The target, a DUF5067 domain-containing protein from Lancefieldella rimae: MKLSRREFTYISGLSLCSFLLGGCKASEPEEKPSENKDEKVEEQSEKKTQERDFPYKATVNGAEVITDELDRRLLSVSISFTNNSDEASSFMSTYYLEAFQDSKEISYSIPYFKDHTDSTMMDRVKPGRTIEVKVYFELKSSSDVEVELHYGNSDKYGNKALFEATYPVA

The starting design, a 70-residue minibinder: MKSFSEEQVELAKEVSERLKSTKTAREEADVADEFKKKIESGPYSKDQAQQLLGVIPMALAKHIRERKAR

Here is the predicted structure of the unmutated complex.
Amino acid sequence: MKLSRREFTYISGLSLCSFLLGGCKASEPEEKPSENKDEKVEEQSEKKTQERDFPYKATVNGAEVITDELDRRLLSVSISFTNNSDEASSFMSTYYLEAFQDSKEISYSIPYFKDHTDSTMMDRVKPGRTIEVKVYFELKSSSDVEVELHYGNSDKYGNKALFEATYPVA
Amino acid sequence: MKSFSEEQVELAKEVSERLKSTKTAREEADVADEFKKKIESGPYSKDQAQQLLGVIPMALAKHIRERKAR
């Protein structure tokens, strides 16, 4: 009962909370000097600690422009998400993706295909498995889109982008 | 006074209830757009808004799956 059923009905109620709880383990990040130092220099501690306490991987594979059934132009960003934790988890409960167009942030879009939508970014992934997820943004113009991948819980892990790319959408 | 996780649950329930009264794909999309705009104009931090926005596609996907299974 308590394990997964009700908490996943929360959409990631506990998954989001688990993400936050997991993130809290590394309250004092360590810098990443040469591996032998162990000094609490802010730079090396921060990155190394965050990576040790964050049992997930996400790799942005690329992006493409699509048009959904409502004639909206969307940027579809493909991500390989790996869950190395011991619980089922989703991309949206562990990371987030930002997109900017014309120097303004554009938010997630919800694609509409004839009889379905794509919710892979919310799919729960079993421990040790990797899936491809798609994240969508509604394009506001034909200008290039800048995409950044971030850890969820920026208070714990900081705001530095883990990945950055610029995609043409004209 | 709700916690953020309670807000996520309440949003999911509200989206699901609104979807029950839709009859077309356009109506489903209009419901999704309505909630997207509500979240984007709300008093949320960036992290909070992103988390809430994710609720909508999950509720929509569940709704569509249930519809197709029938």

The binder's second and third helices lay across a target loop carrying Tyr108, Ile110 and Tyr112, and reached a strand bearing Tyr96 and the acidic Glu98. All structures and binding changes here were computed by structure prediction, not measured.

## Mutant 1: positions 36 and 54

Lys36 to Leu with Gly54 to Arg weakened the modelled interaction. Lys36 had only grazed the target loop, and Gly54 the target's Met92 and Met122. The mutant could not be placed reliably, leaving the cause unclear.

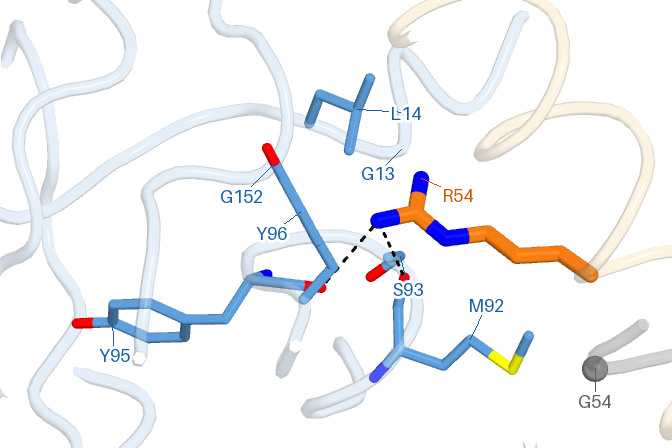
Gly54 to Arg near target Met92 and Tyr96, with the old residue gray, the new one orange and the target's residues blue. In every panel, a dashed line is a polar contact in that particular model; only those that persist from model to model count as bonds in the text.

## Mutant 2: position 57

Pro57 to Asn had a positive predicted effect and was carried forward. This third-helix position stayed against target Ile110 and traded Met121 for Met122 as the binder shifted. Proline disrupts helical hydrogen bonding, so its removal may have let the helix settle better.

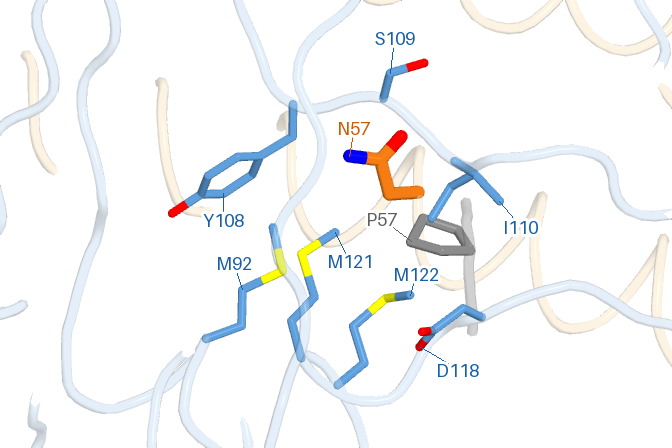
Pro57 to Asn among target Ile110, Met121 and Met122.

## Mutant 3: positions 9, 25 and 50

With Val9 to Ile, Ala25 to Ser and Gln50 to Asp, the modelled interaction became much weaker than in the best design so far. Ala25 had rested on target Tyr112 and Gln50 on target Tyr96, while Val9 had no consistent partner. No dependable arrangement emerged to show which substitution mattered.

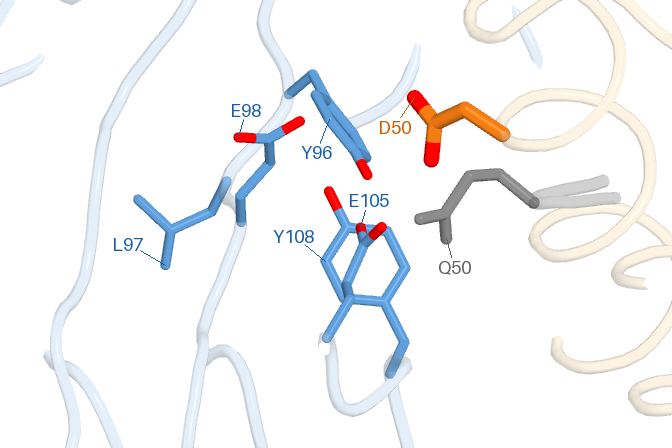
Gln50 to Asp near target Tyr96, Glu98 and Glu105.

## Mutant 4: positions 6, 8 and 28

Glu6 to Gln, Gln8 to Trp and Glu28 to Met had a strongly negative predicted effect. On the first helix, position 6 stayed uninvolved, while Trp8 reached target Ile11 and Leu16. Met28 still touched target Tyr112 but lacked glutamate's hydrogen bond to it. Hydrogen bonds elsewhere also went, perhaps outweighing the added packing.

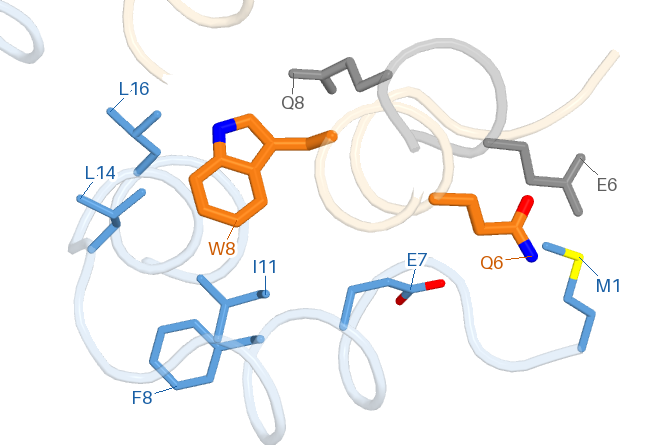
Gln8 to Trp and Glu6 to Gln, with target Phe8, Ile11 and Leu16.

## Mutant 5: positions 36, 47 and 53

Lys36 to Ile, Asp47 to Ile and Leu53 to Tyr strengthened the modelled interaction, and all three were kept. Ile36 exchanged a hydrogen bond for packing on target Ile110. Ile47 met target Gly152, giving up hydrogen bonds to Ser154 but removing a negative charge near Asp155.

Leu53 had made no lasting contact, whereas Tyr53 lay against target Tyr108, Ser109, Ile110 and Met121 and hydrogen-bonded to the Ser109 backbone. A large ring with a polar tip plausibly suited this mixed surface, though the substitutions were not tested separately.

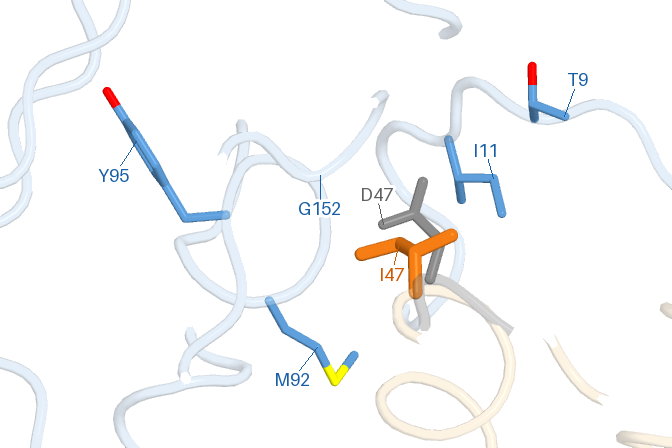
Asp47 to Ile near target Tyr95 and Gly152, with the old binder overlaid on the new pose.

## Mutant 6: positions 25, 29 and 50

Ala25 to Val, Ala29 to Asn and Gln50 to Val left the modelled interaction far weaker. Both second-helix residues gained contact with target Leu70. Val50, however, could not reproduce glutamine's hydrogen bonds to target Tyr108 and the backbone of Met92 and Tyr95, a plausible source of the loss.

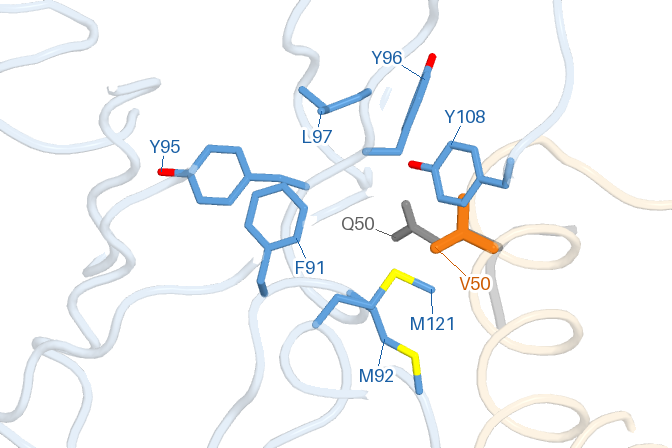
Gln50 to Val beside target Met92, Tyr95 and Tyr108.

## Mutant 7: positions 40 and 46

The predicted effect of Glu40 to His with Lys46 to Glu was sharply negative. His40 lost the hydrogen bond to target Ser107. Lys46 had formed salt bridges with target Glu98 and Glu105, so placing another acid there probably turned attraction into repulsion.

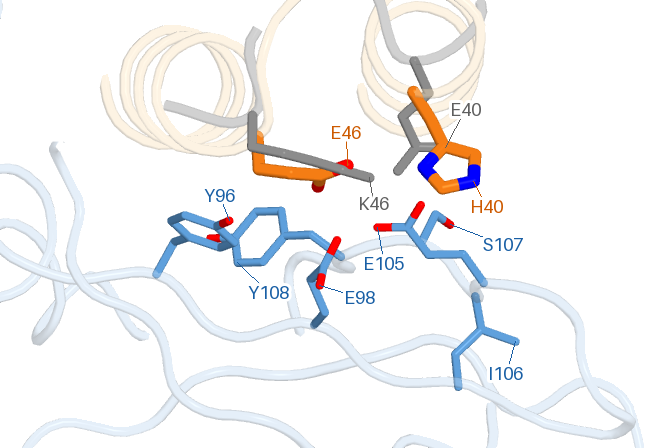
Lys46 to Glu and Glu40 to His, with target Glu98, Glu105 and Ser107.

## Mutant 8: positions 28, 44 and 62

Glu28 to Arg, Tyr44 to Trp and Lys62 to Tyr greatly weakened the modelled interaction. Arg28 kept a hydrogen bond to target Tyr112, Trp44 stayed off the interface, and Tyr62 picked up target Ile11. The binder moved, but these contacts did not explain the drop.

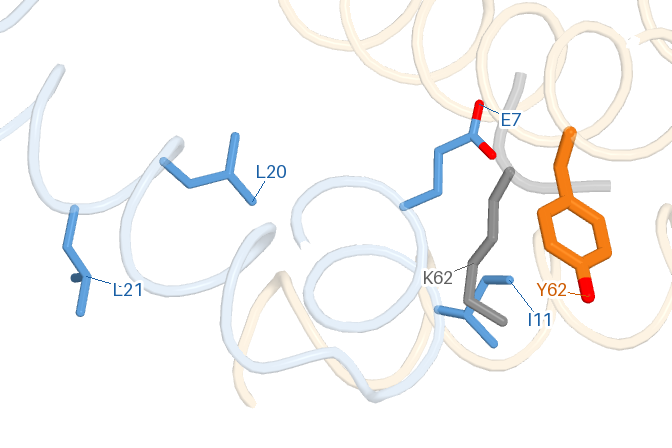
Lys62 to Tyr near target Ile11 and Leu20.

## Mutant 9: position 50

Gln50 to Asn left the modelled interaction essentially unchanged, and glutamine stayed. The shorter amide lost touch with target Met121 but preserved the hydrogen bonds to Met92, Tyr95 and Tyr108, suggesting that these mattered more than length.

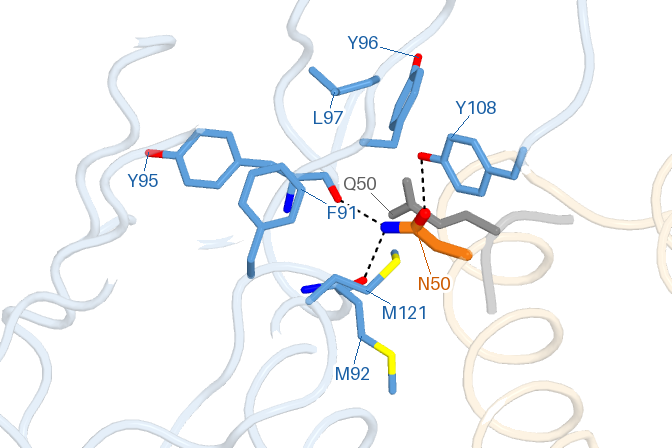
Gln50 to Asn among target Met92, Tyr95, Tyr108 and Met121.

## Mutant 10: position 50

Gln50 to Asp, on its own, had a large negative predicted effect. No trustworthy placement was found. Aspartate resembles asparagine in size, but it is charged and cannot donate hydrogen bonds to the target's backbone carbonyls, which likely explained the difference.

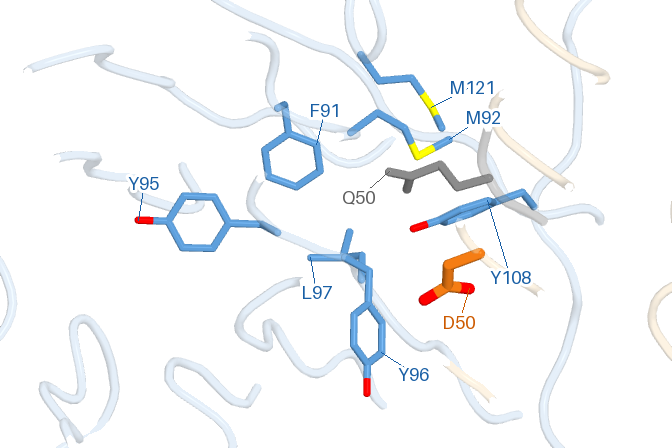
Gln50 to Asp beside target Met92, Tyr95 and Tyr108.

## Mutant 11: positions 43 and 44

After Pro43 to Ala and Tyr44 to Gly, the modelled interaction got weaker. Neither position in this binder loop engaged the target before or after, so direct contacts offered no explanation. A floppier loop may have held the helices less precisely.

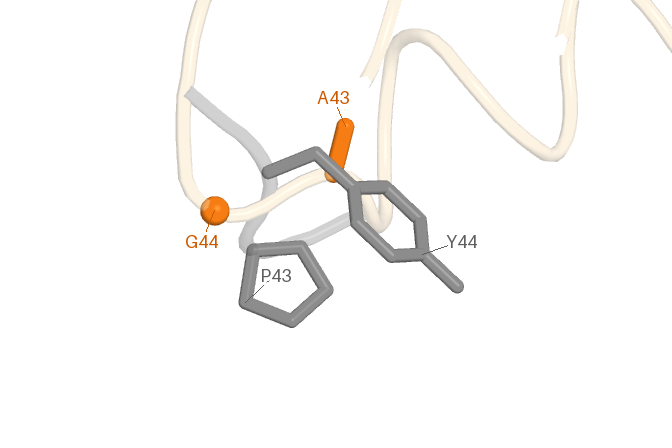
Pro43 to Ala and Tyr44 to Gly, with the old binder overlaid on the new pose.

## Mutant 12: position 64

Ile64 to Thr had a negative predicted effect. Isoleucine, late in the third helix, had packed against target Tyr112. The smaller, more polar threonine only brushed that ring, suggesting a need for hydrophobic bulk.

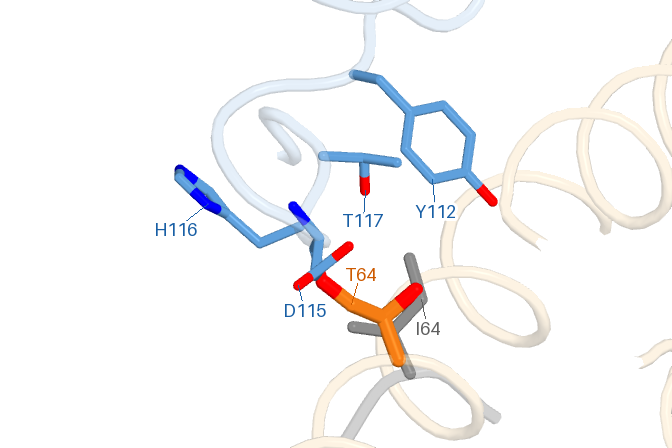
Ile64 to Thr near target Tyr112 and Asp115.

## Mutant 13: positions 60 and 64

Leu60 to Phe with Ile64 to Leu made the modelled interaction stronger, and this became the best design so far. Phe60 kept contact with target Ile110 and swapped Thr117 for Tyr112, while position 64 moved from target Tyr112 to His116. Together they may have covered the loop more fully, although some hydrogen bonds from binder Gln50 and Asn57 were lost.

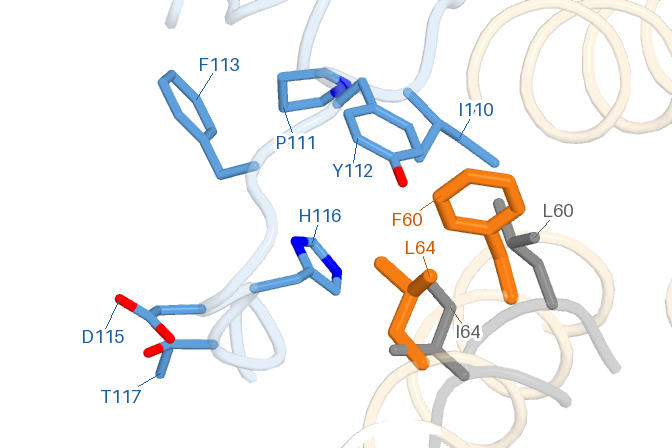
Leu60 to Phe and Ile64 to Leu, with target Ile110, Tyr112 and His116.

## Mutant 14: positions 29, 36 and 60

For Ala29 to Ile, Ile36 to Glu and Phe60 to Leu, the predicted effect was strongly negative. Ile29 gained packing on target Leu70, Arg72 and Tyr112, but Glu36 and Leu60 scarcely reached target Ile110. Salt bridges to target Arg72 and Glu138 also broke. Thinner hydrophobic cover on the loop probably contributed.

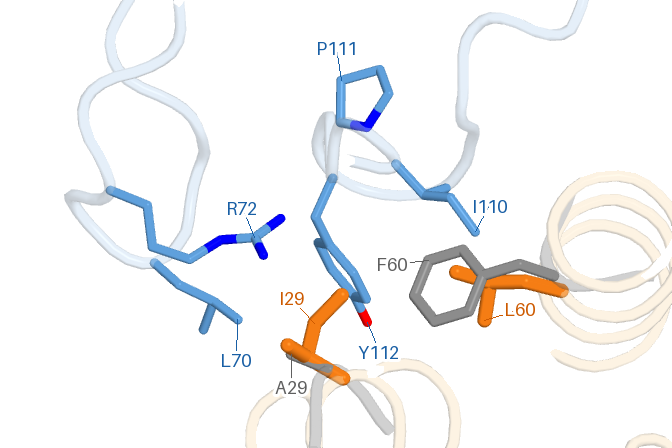
Ala29 to Ile and Phe60 to Leu, with target Leu70, Arg72, Ile110 and Tyr112.

## Mutant 15: position 60

Phe60 to His made the modelled interaction much weaker. Histidine only skimmed target Ile110 and Tyr112, where phenylalanine had sat closely. A smaller, more polar ring was apparently a poor match for this patch.

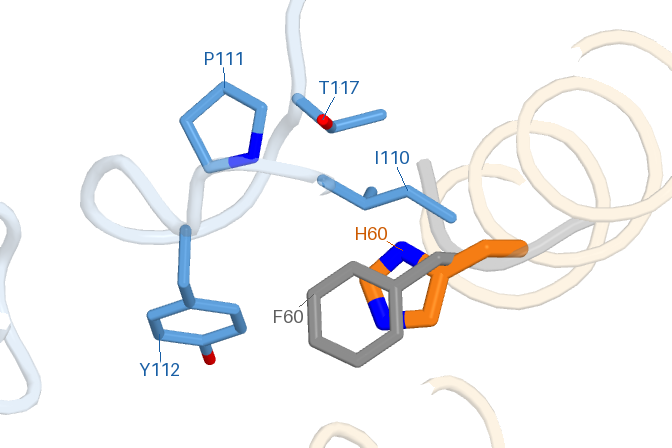
Phe60 to His beside target Ile110 and Tyr112.

## Mutant 16: positions 32 and 50

Ala32 to Val with Gln50 to Asn gave a negative predicted effect. Asn50 still hydrogen-bonded to the target backbone. Val32 pressed on target Ile110, while binder Ile36, a helical turn away, lost its packing on target Tyr108 and Ser109. Valine may have disturbed that fit, since Asn50 had been neutral before, albeit in an earlier design.

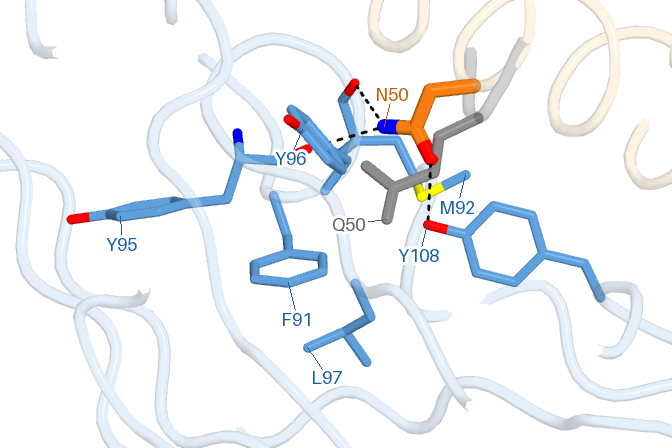
Gln50 to Asn near target Met92, Tyr95 and Tyr108.

## What the target wants

Mutant 13 was the best overall, with a far stronger modelled interaction than the start. It combined Lys36 to Ile, Asp47 to Ile, Leu53 to Tyr, Pro57 to Asn, Leu60 to Phe and Ile64 to Leu.

Its sequence: MKSFSEEQVELAKEVSERLKSTKTAREEADVADEFIKKIESGPYSKIQAQQLYGVINMAFAKHLRERKAR

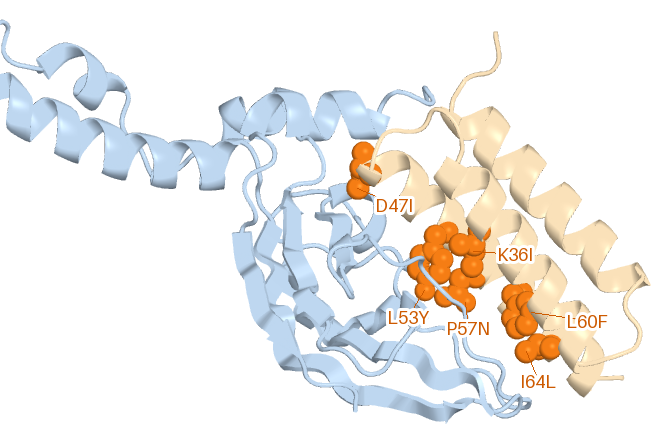
The final complex, with the target pale blue, the binder pale orange and side chains that differ from the start as orange spheres.

The predictions favored hydrophobic cover along the target loop from Tyr108 to His116, supplied by binder Ile36, Tyr53, Phe60 and Leu64. They also favored an amide at position 50 to bond with the target backbone, and asparagine over proline at 57. On the less direct evidence of combined substitutions, they preferred a nonpolar residue at 47, lysine at 46 facing target Glu98 and Glu105, and glutamates at 28 and 40 bonding to target Tyr112 and Ser107.

The predictions argued most clearly against aspartate at 50, histidine at 60 and threonine at 64, and more tentatively against acids at 36 or 46 and a loosened binder loop at 43 and 44.